# A nanobody against a putative limonene-1,2-epoxide hydrolase

Let's begin on the surface that the nanobody covered: a largely helical patch of a putative limonene-1,2-epoxide hydrolase, where methionines and phenylalanines lay beside a glycine-rich stretch and several charged residues.

Here is the target: MTPLETVNDFMKRFCSGDLDHACELVTDDVEYDNVPMGKNFGPEGIKAFAGGMTGGFDSVEFIVEREAATGNIVMNERIDRFVRGEQVFDLAVVGVFEVTDDGKISLWRDYFDMGPVNEMMAALAG

And here is the starting nanobody: EVQLVESGGGLVQPGGSLRLSCAASGFILIFGQMSWVRQAPGKGLEWIGRIGFFGITDYNPSLKSLVTISRDNSKNTLYLQMNSLRAEDTATYYCARGLGGFRFDIGTLDIWGQGTTVTVSS

The predicted pose of the binder on its target:
């Protein structure tokens, strides 16, 4: 698979909810960087943070609007859509990924504004 | 070093209330999926509930009316409020961090506190 195909497969697996299956496509020391929040490492870092972020939602969709790849670097511009009952929250994200020569993601770096995240927290805090 | 330390256990009379605390260190608590779990003497583990990043809580249906999970992010601390306590609520109570997904799985809890004991007795 190309680096682009690897990233898109990873995102499909992630949104399926089977995080163990998604993490088959990452390195043991993958850097998961949520730039305004901080870094987590390894499959366990992804699962712990992603579990916290997705917990309580019915689904999360990664809606890719634009994507590009050069060599082992992949970038996408996307909407991360969180659904809980009738509530829908969209978060605009730009992702930067690095893929190793053996086809595993070694970097997942997401850039986004905290303003919309804080609005989601306020709307959902109960 | 990642740690979770529970406190607030003790003796309480039936019908009473108690708030347990869980202080987290070595990671930022809000970014984890956090659970409360209990173990009555001679019994298996019983999941109580969880809280995610956005403050969304899920509870064991059998305990839902008795408990509330909350947190104070400025203190990096998780809470379990228990009301209308019964003798059957006597247990050791643990907080734990999960490696979760949408569905809770107790097997995904990777970091556990040492527990705090609650005894409900007259």
């Amino acid at each position: 698979m190309t680096p682009l195909e690897t990233v898109n497969d990873f995102m499909k697996r992630f949104c399926s909810g089977d995080l163990d299956h998604a993490c088959e496509l990452v390195t043991d020391d993958v850097e998961y960087d949520n730039v305004p929040m901080g870094k987590n490492f390894g499959p366990e870092g992804i699962k712990a943070f992603a579990g916290g972020m997705t917990g309580g939602f019915d689904s999360v969709e990664f809606i890719v609007e634009r994507e590009a790849a050069t060599g082992n670097i992949v970038m996408n511009e996307r909407i991360d859509r969180f659904v809980r009952g009738e509530q829908v929250f969209d978060l605009a994200v730009v992702g930067v990924f690095e893929v190793t020569d053996d086809g595993k993601i070694s970097l997942w770096r997401d850039y986004f504004d905290m303003g919309p995240v804080n609005e989601m927290m306020a709307a959902l805090a109960g | 070093e990642v740690q979770l330390v529970e406190s607030g256990g003790g003796l309480v009379q039936p019908g009473g209330s108690l708030r347990l605390s869980c202080a987290a260190s070595g990671f930022i608590l809000i970014f984890g999926q956090m659970s409360w779990v209990r173990q009555a003497p001679g019994k298996g583990l019983e999941w109580i509930g969880r809280i995610g990043f956005f403050g969304i809580t899920d509870y064991n249906p059998s305990l839902k009316s008795l408990v509330t999970i909350s947190r104070d992010n400025s203190k990096n601390t998780l809470y379990l409020q228990m009301n209308s306590l019964r003798a059957e609520d006597t247990a050791t109570y643990y907080c734990a961090r999960g490696l979760g997904g949408f569905r809770f799985d107790i097997g995904t809890l990777d970091i556990w506190g040492q527990g705090t004991t609650v005894t409900v007795s007259s």

Numbering runs sequentially along each chain, without an antibody scheme. All structures and outcomes came from a predictive model, so real binding may differ. Each round was compared with the working design, the best one up to that point.

## Round 1: I56S

First came I56S in CDR2, where isoleucine lay against target G56, F57, R84 and L124. Predicted binding was weaker, and the nanobody could not be placed reliably. Serine probably offered too little nonpolar surface to cover F57 and L124.

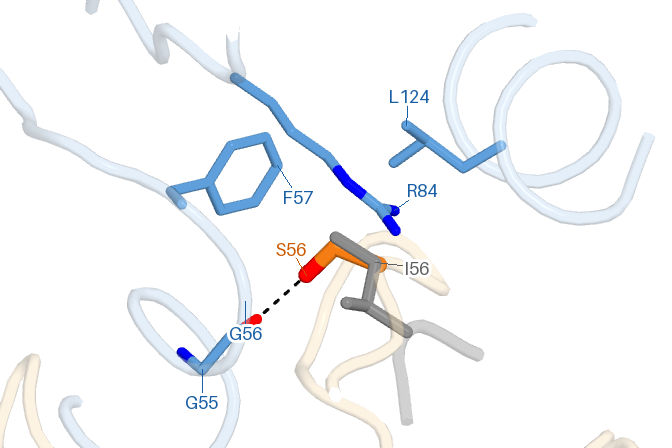
I56S, with the old side chain gray, the new one orange, and target residues including F57 and L124 blue. Dashes in these pictures mark polar contacts in a single prediction; the discussion ignores those that don't recur across predictions.

## Round 2: F53Y

F53Y added a hydroxyl to a CDR2 residue that contacted target M37, M53, V117 and M121 and shared a backbone hydrogen bond with G52. The variant ranked worse, with no dependable pose. A hydroxyl may have been costly to bury among such greasy neighbors.

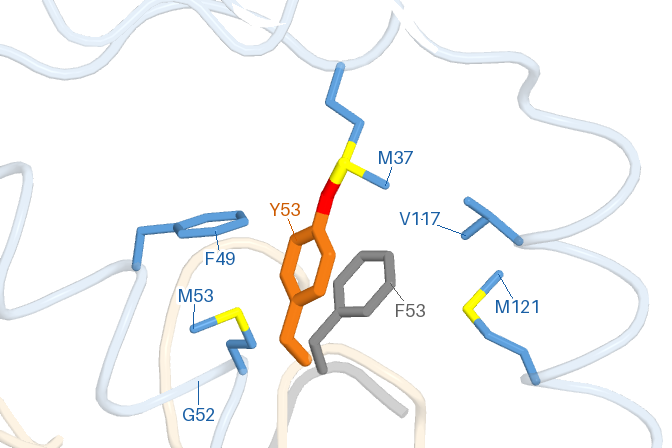
F53Y among target M37, M53, V117 and M121.

## Round 3: D58H

The binder's D58, in CDR2, only grazed target G56. Substituting histidine was predicted to impair binding and left the placement uncertain. A negative charge was lost, but so faint a contact did not explain the result.

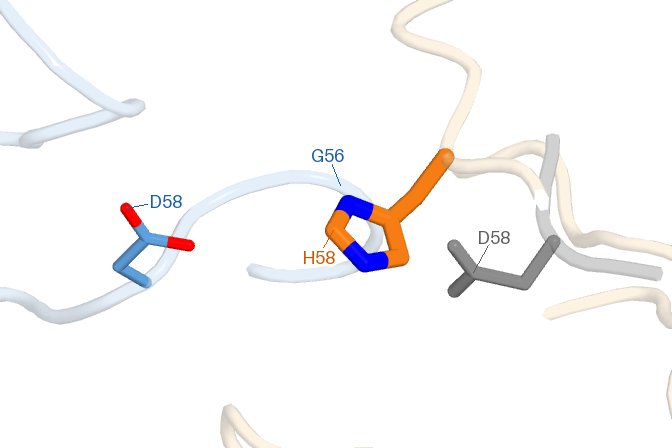
The binder's D58H near target G56 and D58.

## Round 4: F54P

F54P replaced a CDR2 ring nestled against target M53, F57, V117, M120, M121 and L124. It ranked worse, and no convincing complex emerged. Proline presumably could not fill that hydrophobic space, and may also have distorted the loop.

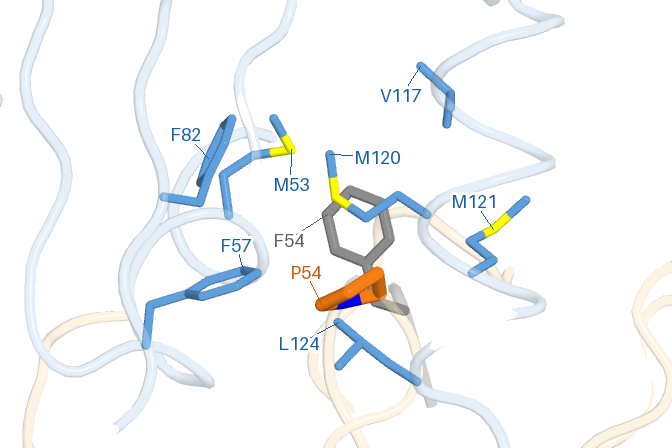
F54P among target M53, F57, M120 and L124.

## Round 5: G32R

In CDR1, G32R put arginine where glycine had brushed target A48 and G52. Predicted binding weakened, without a settled pose. Perhaps there was no room for a long side chain so near the helix.

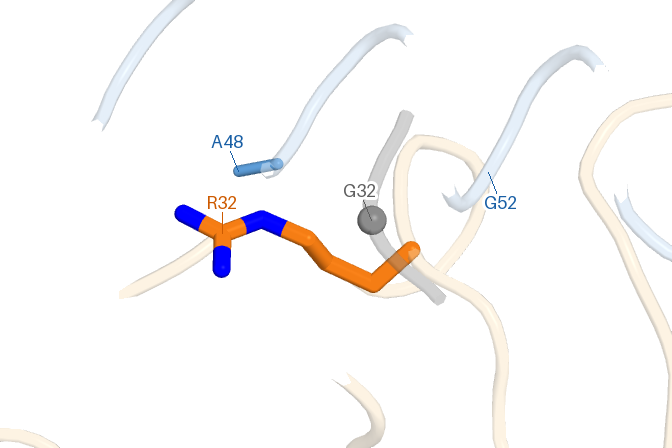
G32R beside target A48 and G52.

## Round 6: R50S and I56K

R50S changed a residue that skimmed target G56, while I56K revisited the contact with G56, F57, R84 and L124. The pair ranked worse and gave no reliable placement. Lysine plausibly suited neither the hydrophobic patch nor the positive R84, although R50S may have contributed.

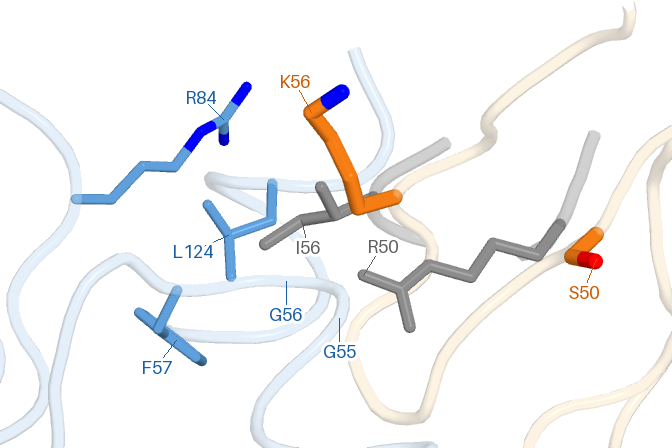
I56K and R50S near target G56, F57 and R84.

## Round 7: D58Y and G101I

These substitutions enlarged two lightly engaged binder residues: D58, near target G56, and CDR3's G101, near target L19, G51 and T54. Together they were predicted to impair binding. The geometry was uncertain, so crowding at either site was only a possibility.

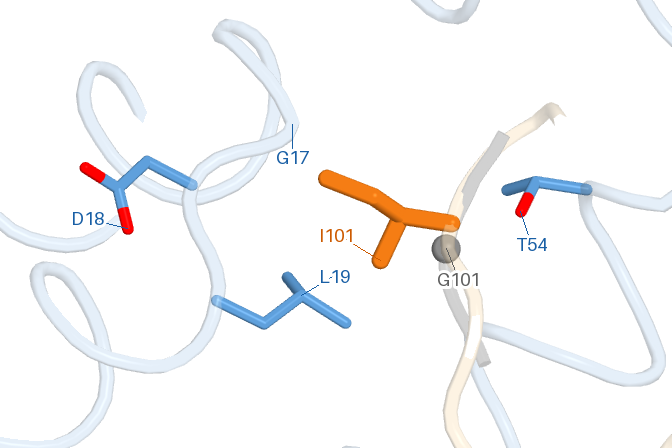
G101I beside target G17, L19 and T54.

## Round 8: R50P and G100D

Next came R50P, on the fringe of target G56, and G100D, where glycine had lightly met target L19, K47 and G51. Predicted binding was about the same, and neither was kept. Proline made no consistent contact, and aspartate only skimmed the glycine's neighbors and target G17, suggesting that little depended on either side chain.

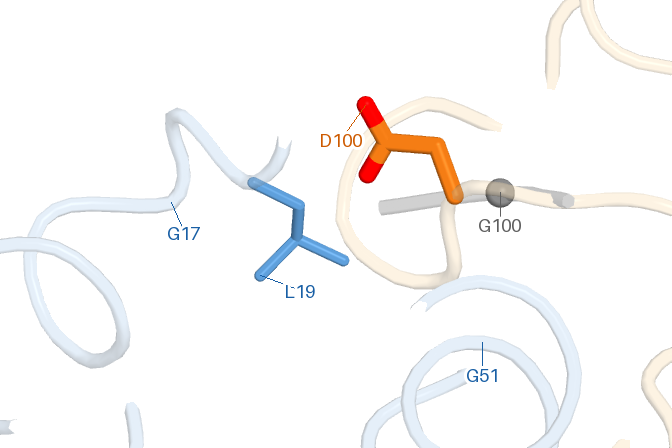
G100D near target G17, L19 and G51.

## Round 9: F54L and R97E

F54L shrank the side chain facing the target's hydrophobic cluster around M53, F57 and M121, while R97E reversed a CDR3 charge just touching target A48. The variant ranked worse and lacked a trustworthy pose. Leucine may have underfilled the cluster, but the charge reversal could equally have mattered.

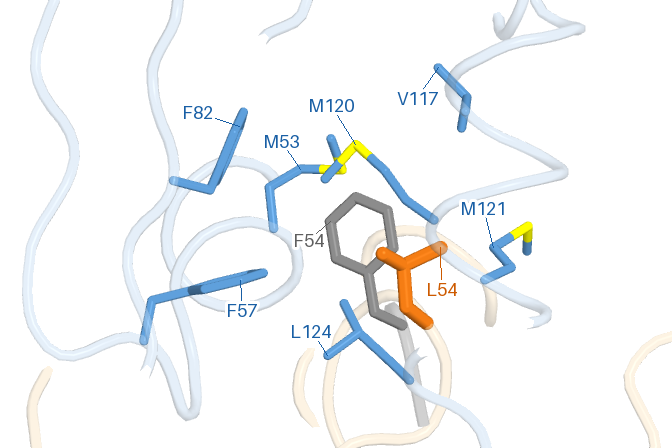
F54L, laid onto the earlier design's pose, among target M53, F57 and M121.

## Round 10: F31L and G100P

F31L removed a CDR1 ring resting on target M37 and F49, and G100P constrained the backbone near target L19, K47 and G51. Predicted binding was weaker, with the arrangement unresolved. Lost aromatic packing or a stiffer CDR3 could have been responsible.

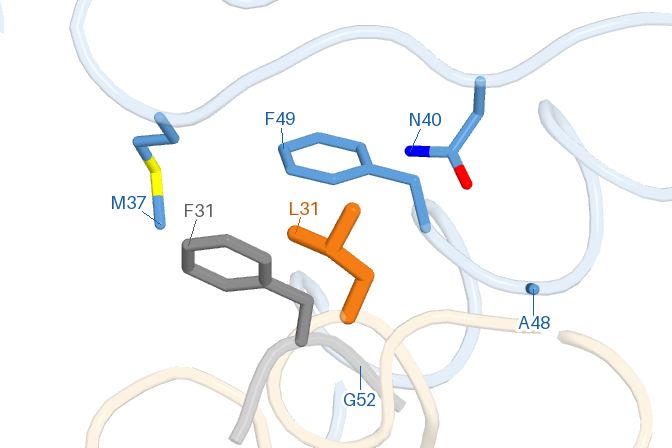
F31L beside target M37 and F49.

## Round 11: T108R

T108R lengthened a CDR3 residue that had no lasting contact with the target. It was predicted to improve binding and entered the working design. The arginine formed a salt bridge with target D20, which apparently outweighed the repulsion from nearby target K47.

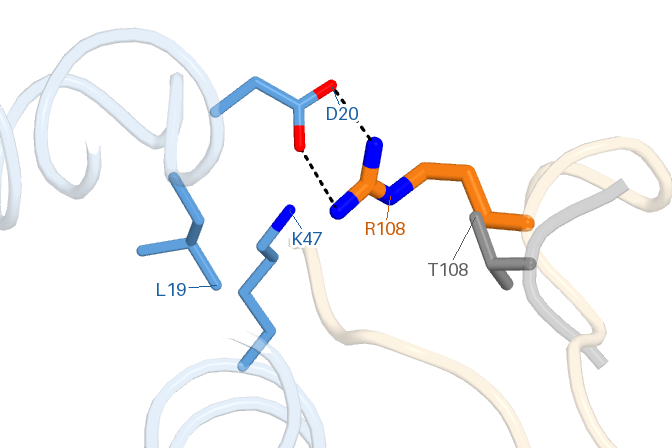
T108R near target L19, D20 and K47.

## Round 12: F31Y and I106L

With R108 in place, F31Y added a hydroxyl to the ring on target M37 and F49, while I106L altered a CDR3 residue with no regular target partner. This design ranked far better, and both substitutions were carried forward.

Y31 kept the same neighbors, and L106 still made no steady contact. Elsewhere, the binder's F54 regained the packing on target V117 seen in the starting design. These contacts did little to explain so large a gain, and neither substitution could be credited alone.

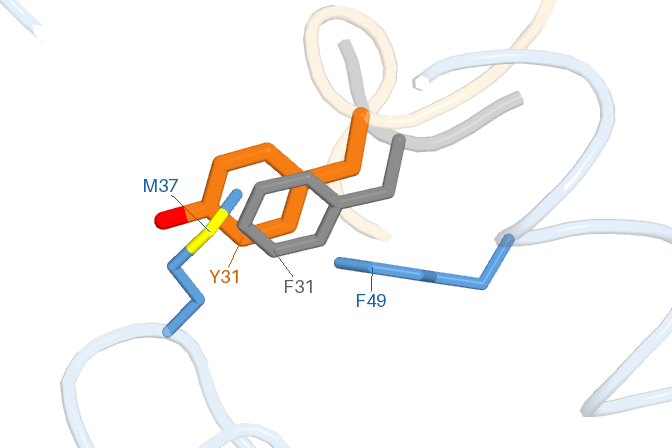
F31Y beside target M37 and F49.

## Round 13: L99R

L99R put a charge in CDR3 where leucine now leaned on target K47 and A48. Predicted binding was far weaker. The arginine made salt bridges with target D20 and E44, but sat close to the positive K47 and no longer covered A48. The binder's F53 also lost its packing on target G52. The new bridges apparently could not repay the repulsion and lost packing.

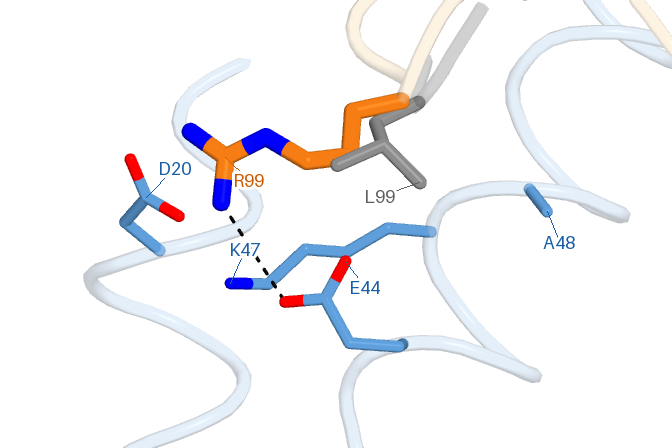
L99R among target D20, E44, K47 and A48.

## Round 14: I56G

I56G removed the side chain covering target G56, F57, R84 and L124. It ranked far worse, with no credible placement. As with serine, the likely cost was lost hydrophobic contact, perhaps compounded by a looser loop.

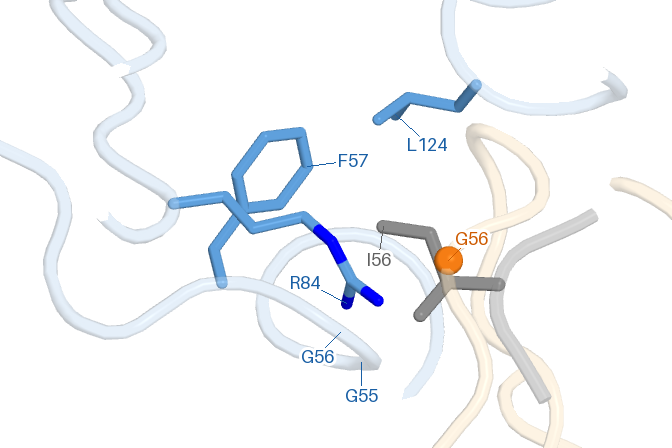
I56G near target F57, R84 and L124.

## Round 15: Q33S and I56L

Q33S shortened a CDR1 glutamine that hydrogen-bonded to the backbone of target G51, and I56L moved a side-chain branch beside target G56, F57, R84 and L124. The pair was predicted to impair binding greatly. Serine still touched G51 but lacked the hydrogen bond, while leucine retained isoleucine's partners. The missing bond was a plausible cause, though leucine's shape could not be excluded.

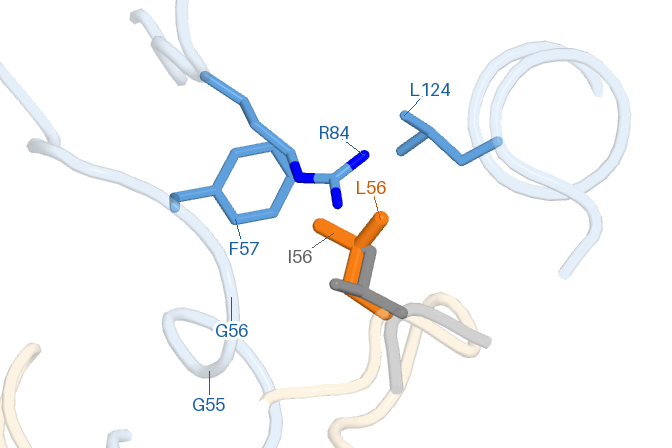
I56L beside target G56, F57, R84 and L124.

## Round 16: L99W and F102G

Within CDR3, L99W added bulk against target K47 and A48, while F102G deleted a ring spanning target G17, T54, D58, S59 and V60. Predicted binding was much weaker, and the complex was poorly defined. An emptied site, an oversized tryptophan, or both could have been the cause.

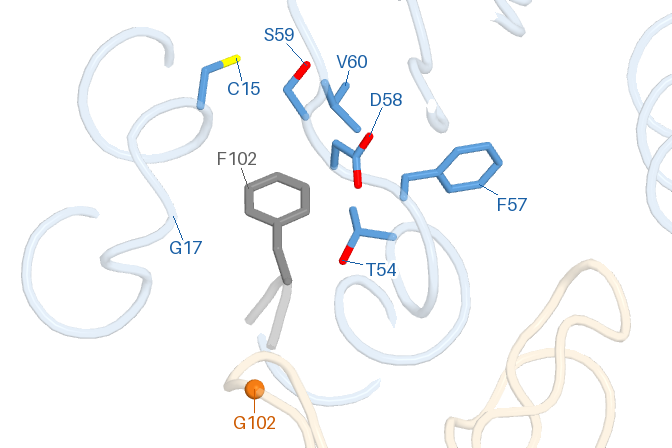
F102G, laid onto the earlier design's pose, near target G17, T54 and V60.

## Round 17: R50N and F53M

R50N changed a residue that brushed target G55 and G56, and F53M replaced the ring against target M37, G52, M53, V117 and M121. The ranking was essentially unchanged, so the working design stayed.

Asparagine found no steady partner. The new methionine kept the backbone bond to target G52 and traded V117 and M121 for F49. The binder's G101 gained a backbone hydrogen bond to target T54, while Q33 lost its bond to target G51 and F54 its contact with target V117. Gains and losses may have balanced.

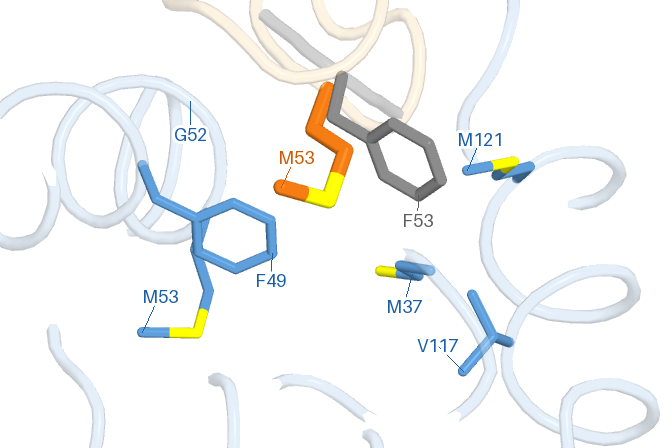
The binder's F53M among target M37, F49, G52 and M53.

## The design with F31Y, I106L and T108R

The best design came from round 12. It ranked far better than the start, and its predicted interface was moderately confident.

Here is its sequence: EVQLVESGGGLVQPGGSLRLSCAASGFILIYGQMSWVRQAPGKGLEWIGRIGFFGITDYNPSLKSLVTISRDNSKNTLYLQMNSLRAEDTATYYCARGLGGFRFDLGRLDIWGQGTTVTVSS

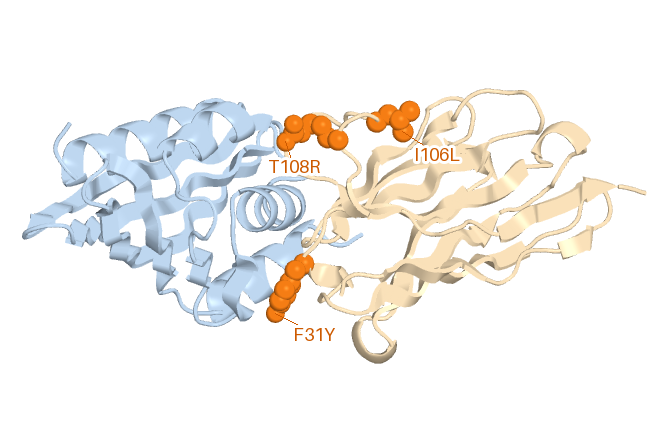
The whole final complex, with the target pale blue, the binder pale orange, and the side chains changed by F31Y, I106L and T108R as orange spheres.

## What this target wanted

So what should we take away? The predictions favored a hydrophobic center in the binder's CDR2: phenylalanine at 54 for the cluster around target M53 and M121, isoleucine at 56 for target F57 and L124, and a nonpolar residue at 53, where methionine was tolerated alongside R50N.

Around that center, they favored an aromatic residue at 31 over target M37 and F49, best as tyrosine together with L106, and arginine at 108 to reach target D20. The best design also retained Q33 for the backbone of target G51, L99 for target K47 and A48, and F102 for target T54 and V60, although Q33 and F102 were never changed alone.

They disfavored shrinking binder positions 54 or 56, tyrosine at 53, histidine at 58, and arginine at 32 or 99. A new salt bridge accompanied stronger predicted binding when it came from a previously unengaged position, and much weaker predicted binding when it displaced existing packing.